Designing a minibinder against a Thermotalea metallivorans CARD domain

The target is a CARD domain-containing protein from Thermotalea metallivorans.

Target sequence: MCKEGSEILRDVQEDLTDLVKQFIKFADVLLHEGRITREQYENLTRTKIEFLNRSNDKTAQEKLLEIMTK

Starting binder: QKFELFEEAEEAFERLENSEEEQIERLKEMIQTLFEELIMMMRELMPGPPDDPEEQELIREFMLEFLERLIRIVRELLEEEEEEEEEEEEQ

Predicted structure:
């Protein structure tokens, strides 16, 4: 079964998105346990949150599917 | 309420249509960032004997599993680049 390049890229983006979410959850735990400061937490998570937001902004196809399934 | 919104919209649409290479670049940048930050966290959180050995073991297990998943993502991305090269050679 051959995979198309766009399916591989979509799988990579989904896997990386999940990994970024896990990174943020890990940073939450470290902050709660006092292992990192709030400043360190914000520095570690800012780019990851921006990455997640850009992924949502770039998923216009999901918004289009929502409109079409009325 | 700017009149220049039409020019900005046209530029955004053109970038959206050509965004696959930019998506790959964004993925590579985040992967590198995660790898560098994971290494830095291991150096800052793992030096010397831990205050709480159970917590230290959990942190180590998370970091190793995270690294394994990150490496798997890298291999998937390299596989996609190999398939693009094969398609160009066949055409």
């Amino acid at each position: 079964m051959c995979k198309e390049g766009s399916e591989i890229l979509r799988d990579v983006q989904e896997d990386l998105t999940d990994l970024v979410k896990q990174f943020i959850k890990f940073a939450d735990v470290l902050l709660h346990e006092g292992r990192i400061t709030r400043e360190q937490y914000e520095n570690l998570t800012r780019t990851k949150i921006e990455f997640l937001n850009r992924s949502n902004d770039k998923t216009a196809q999901e918004k289009l599917l929502e409109i079409m399934t009325k | 309420q700017k009149f220049e919104l039409f020019e900005e919209a046209e530029e955004a649409f053109e970038r959206l249509e050509n965004s696959e290479e930019e998506q790959i670049e964004r993925l590579k940048e985040m992967i590198q960032t995660l790898f560098e930050e994971l290494i830095m966290m291991m150096r800052e959180l793992m030096p010397g004997p831990p205050d709480d050995p159970e917590e230290q073991e959990l942190i180590r297990e998370f970091m190793l599993e995270f690294l394994e998943r990150l490496i798997r993502i890298v291999r998937e991305l390299l596989e996609e680049e190999e398939e693009e090269e094969e398609e160009e050679e066949e055409q």

All structures and binding effects described here are computed, not measured.

1. E37V/E44D/L77N. Binder E37 lies against target L44 and forms a salt bridge with target K48, E44 has no stable contact, and L77 grazes target L9 and V12. Computed binding drops sharply, with no reliable pose. Losing the salt bridge is a plausible cause, though the three mutations cannot be separated.

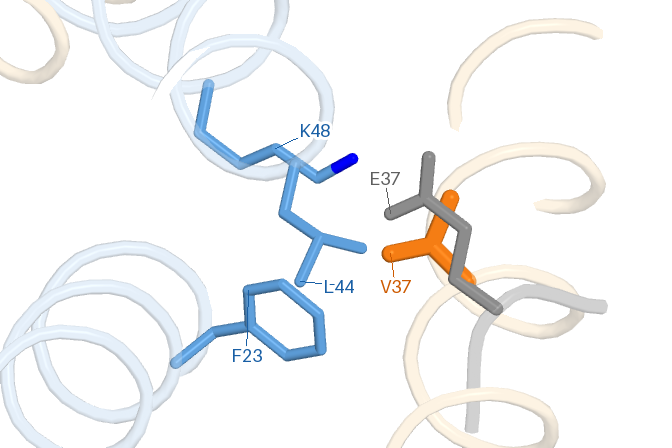
E37V overlaid on the earlier pose near target F23, L44 and K48, with the old side chain gray, the new one orange and target residues blue. These views use one predicted model apiece and draw its polar contacts as dashes; the text goes by what most predictions agree on, which may be fewer bonds.

2. I31L/E37R/L70V. On the starting binder again, I31 touches target L16, E37 pairs with target K48, and L70 touches target L19. This variant is predicted to be strongly deleterious and cannot be placed confidently. Arginine may repel K48, and the smaller valine may leave a gap beside L19.

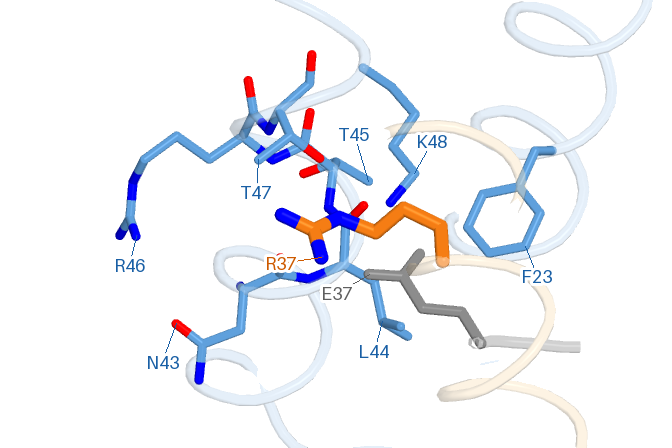
E37R overlaid on the earlier pose, near target F23, L44, T47 and K48.

3. E44S/L45I/F62H. Binder E44 has no lasting partner, L45 meets target L30, and F62 rests on target F26. The predicted effect is neutral. I45 and H62 keep the same partners, suggesting that both sites tolerate similarly sized replacements.

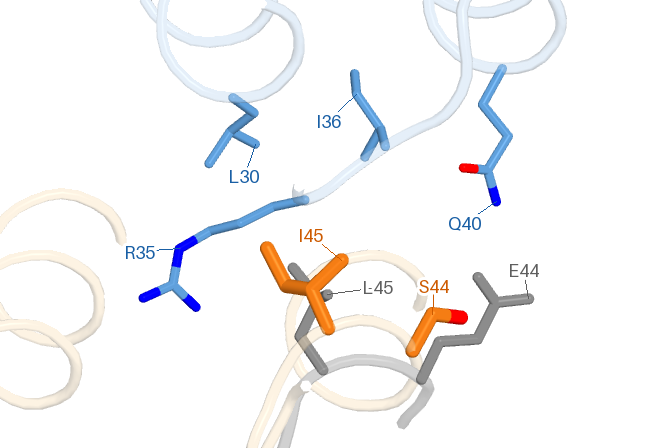
L45I and E44S, with target L30, R35, I36 and Q40.

4. I24W/R26Y/I73L. Binder I24 touches target L9, R26 sits near the like-charged target R54, and I73 contacts target D15 and L16. Computed binding hardly moves. W24 spreads over target I8, L9 and V12, Y26 lies against F51 and R54, and L73 meets V12 and L16. The extra hydrophobic contact brings no evident net gain.

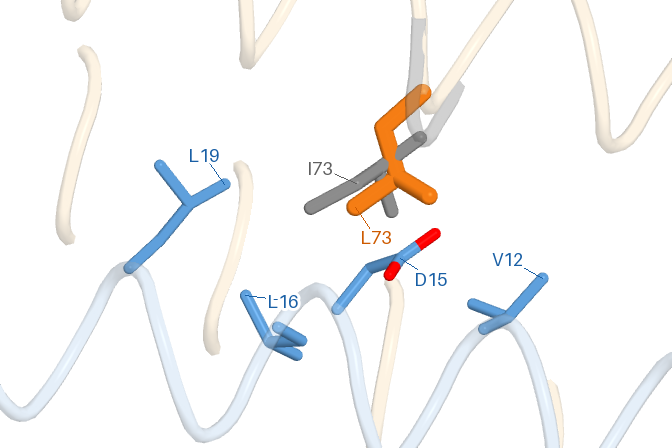
I73L among target V12, D15, L16 and L19.

5. E20R/E22S. Binder E20 leans on target L9, while E22 makes no consistent contact. The modelled interface is about as good as before. R20 still touches L9 and S22 stays free, so charge probably matters little here. The starting binder remains the current lead.

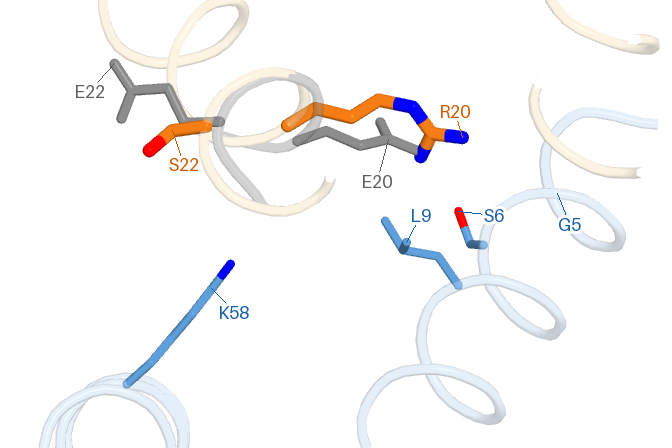
E20R and E22S, with target G5, S6, L9 and K58.

6. F66L/E76K/E80A. Binder F66 contacts target L19 and F23, E76 sits near the like-charged target D15, and E80 touches target G5 and I8. The combination is predicted to improve binding and becomes the current lead. K76 forms a salt bridge with D15 and touches target V12, L66 adds target Q22 and F26, and A80 keeps I8. Turning repulsion into attraction is a likely contributor, though no mutation is tested alone.

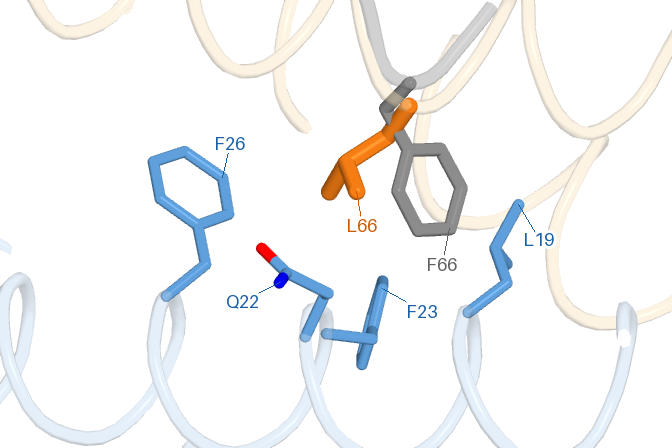
F66L beside target L19, Q22, F23 and F26.

7. A12L/Q56R/E83N. Binder A12 has no stable contact, Q56 brushes target R35, and E83 lies against the like-charged target E4. Predicted binding is essentially unchanged, and the current lead stays. None of the new side chains holds a contact, so the repulsion at E4 may have been minor.

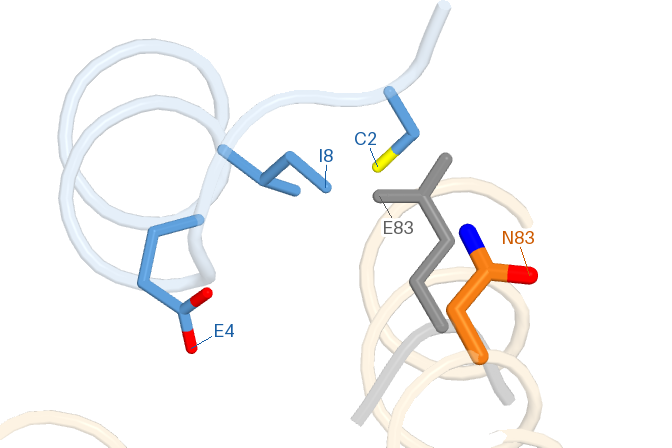
E83N near target C2, E4 and I8.

8. E55R/F62Y. Binder E55 sits against another acid, target E33, and F62 rests on target F26. Computed binding goes up, and both mutations are carried forward. R55 forms a salt bridge with E33, while Y62 keeps the F26 contact. The new charge pair seems the likelier source of the gain, even though R55 is also near the positive target R35.

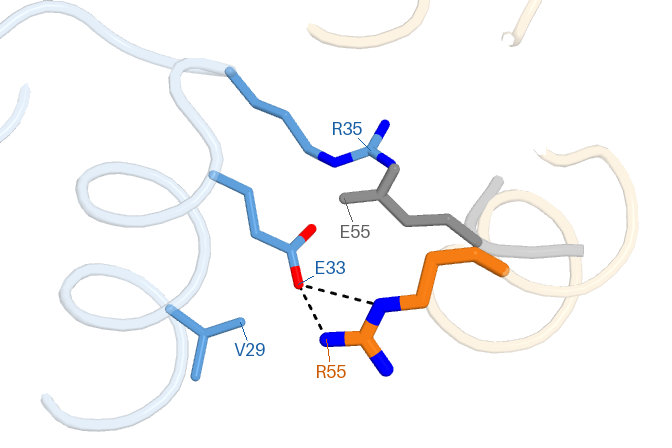
E55R with target V29, E33 and R35.

9. L27E/M41L/P50T. Binder L27 contacts target Q13, L16 and F51, M41 contacts target F23 and F26, and P50 sits in a loop with no steady partner. The modelled interface improves, making this the current lead. E27 retains the leucine's partners, L41 reaches target F23, L30 and L44, and T50 stays unengaged. Leucine may fit that hydrophobic patch better, but the contacts do not establish which mutation helps.

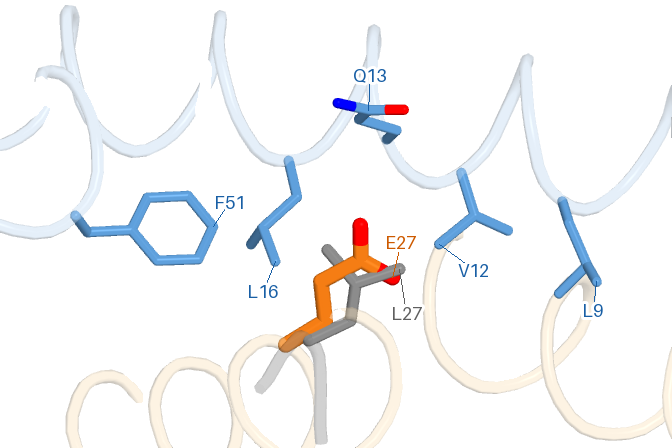
L27E with target L9, V12, Q13, L16 and F51.

10. E27L/M30E/I59L. Binder E27 touches target Q13, L16 and F51, M30 nestles among target L16, V20, K48 and F51, and I59 meets target F26, L30 and R35. The variant is predicted to impair binding. L27 loses L16 and L59 keeps its partners, while E30 adds a salt bridge with K48. That bridge may not repay the cost of putting a charge among mostly hydrophobic neighbors.

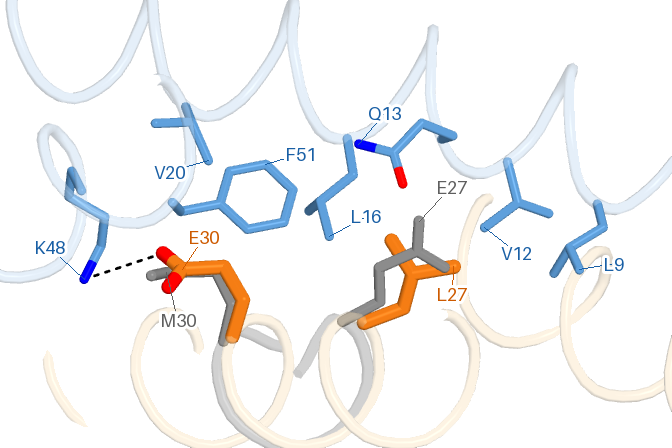
M30E and E27L, with target Q13, L16, V20, K48 and F51.

11. L38V/M40R/L77H. In the current lead, L38 contacts target F23, M40 skims target L44, and L77 grazes target L9 and V12. Computed binding goes down. V38 still touches F23, R40 has no stable partner, and H77 meets V12. Each mutation reduces hydrophobic character, which may add up to a poorer fit.

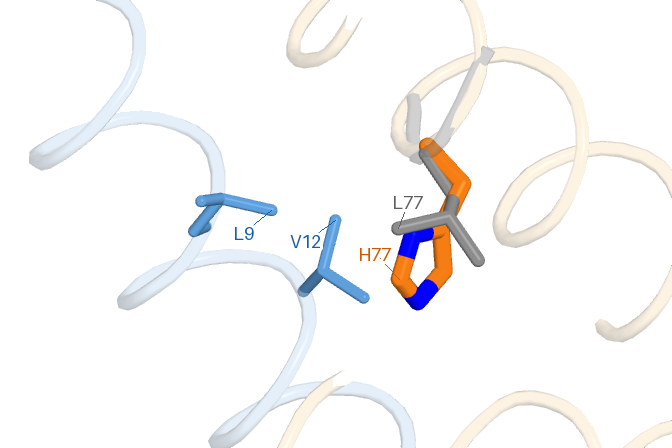
L77H near target L9 and V12.

12. R26Y/M30E. Binder R26 lies against target R54, and M30 sits among target L16, V20, K48 and F51. The pair is predicted to be deleterious. Y26 touches F51 and R54 and hydrogen-bonds to the F51 backbone, and E30 again pairs with K48. Since R26Y appeared in neutral variant 4 and M30E in unfavorable variant 10, losing the methionine is the likelier problem.

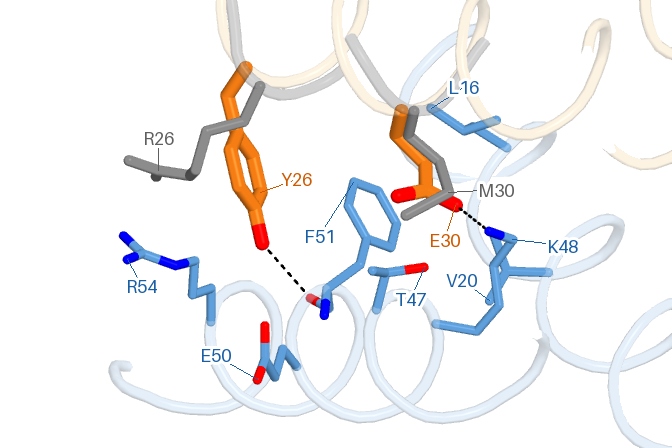
M30E and R26Y, with target L16, V20, K48, F51 and R54.

13. E37K/E44K/I59L. Binder E37 pairs with target K48 and touches L44, E44 hydrogen-bonds to target Q40, and I59 meets target F26, L30 and R35. The modelled interface deteriorates badly. K37 touches target F23 and L44, K44 shifts to target I36, and L59 keeps its partners. Losing both polar interactions, with a positive charge now near K48, probably explains much of the drop.

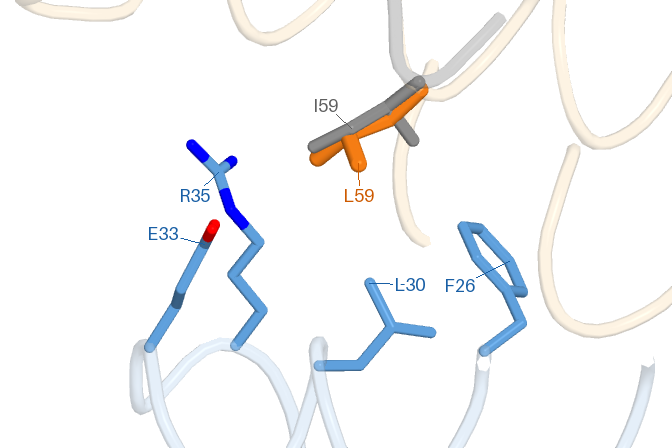
I59L beside target F26, L30, E33 and R35.

14. E27Q/E37A. Binder E27 contacts target Q13, L16 and F51, and E37 holds the salt bridge to target K48. Predicted binding falls. Q27 hydrogen-bonds to Q13 and the backbone of target L9 but leaves F51, and A37 touches only target F23. The new hydrogen bonds apparently cannot offset the losses.

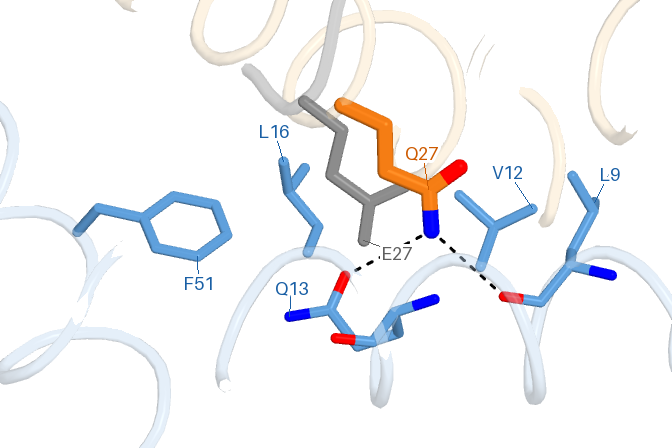
E27Q with target L9, V12, Q13, L16 and F51.

15. I31L/L34F/L66S. Binder I31 touches target L16, L34 touches target F23, and L66 spans target L19, Q22 and F26. These mutations are predicted to impair binding severely. L31 keeps L16 and F34 reaches target L19, V20, F23 and K48, but S66 only grazes L19. Serine likely leaves a hydrophobic surface uncovered, and phenylalanine may crowd the site. I31L, shared with variant 2, could also contribute.

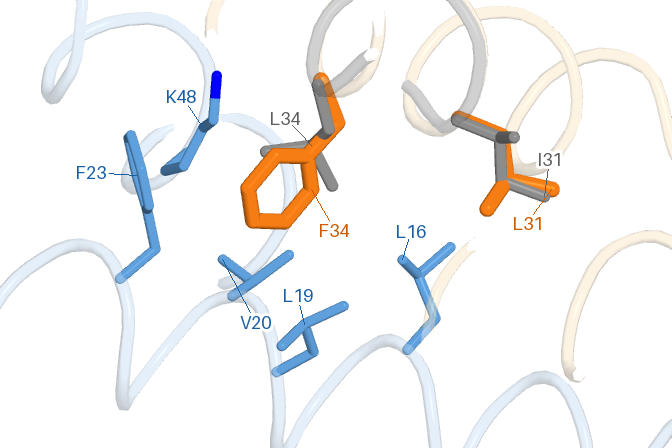
L34F and I31L, with target L16, L19, V20, F23 and K48.

16. E37T/L41M. Binder E37 pairs with target K48, and L41 contacts target F23, L30 and L44. Computed binding declines. T37 hydrogen-bonds to K48, probably a weaker substitute for the salt bridge, while M41 trades L30 for target F26. Either change could be responsible.

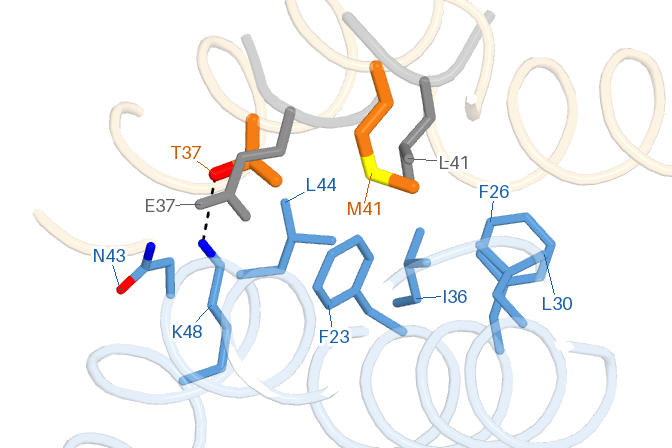
L41M and E37T, with target F23, F26, L30, L44 and K48.

17. R26Y/Q56D/Y62E. Binder R26 lies against target R54, Q56 hydrogen-bonds to target R35, and Y62 rests on target F26. The modelled interface deteriorates. Y26 touches target F51 and R54, D56 forms a salt bridge with R35, and E62 hydrogen-bonds to target Q22 while staying beside F26. Phenylalanine, histidine and tyrosine all appear tolerated at binder position 62, so replacing the ring with an acid is a plausible cause.

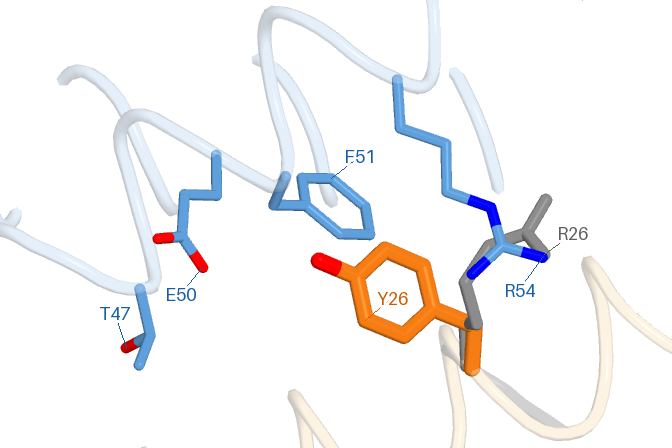
R26Y with target T47, E50, F51 and R54.

The best design is variant 9, which combines L27E/M41L/P50T/E55R/F62Y/F66L/E76K/E80A. It has a confidently modelled interface and is predicted to bind far better than the starting binder.

Final binder: QKFELFEEAEEAFERLENSEEEQIEREKEMIQTLFEELIMLMRELMPGPTDDPERQELIREYMLELLERLIRIVRKLLEAEEEEEEEEEEQ

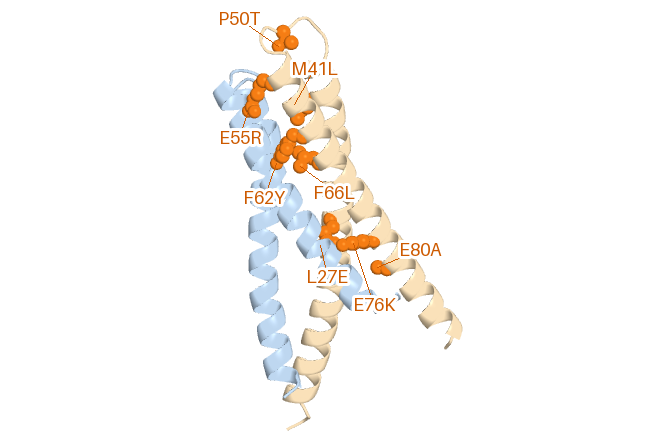
The final complex, with the target pale blue, the binder pale orange and side chains that differ from the start as orange spheres.

The predictions favor a binder whose two helices cover the target's hydrophobic surface at L16, L19, V20, F23, F26, L30, L44 and F51. On the binder's first helix, that means methionine at 30, isoleucine at 31 and leucines at 34, 38 and 41. On the second, it means isoleucine at 59, an aromatic ring at 62 and leucines at 66 and 70. Because mutations always came in groups, these individual preferences are inferences.

Around that core, the predictions favor complementary charges: binder E37 facing target K48, K76 facing target D15, and R55 facing target E33. Every variant that replaces E37 lowers computed binding. Binder positions 12, 20, 22 and 83 appear more forgiving. The changes to avoid are a positive charge at 37, an acid at 30 or 62, and a small polar residue at 66, and an added salt bridge or hydrogen bond is not predicted to make up for lost hydrophobic packing.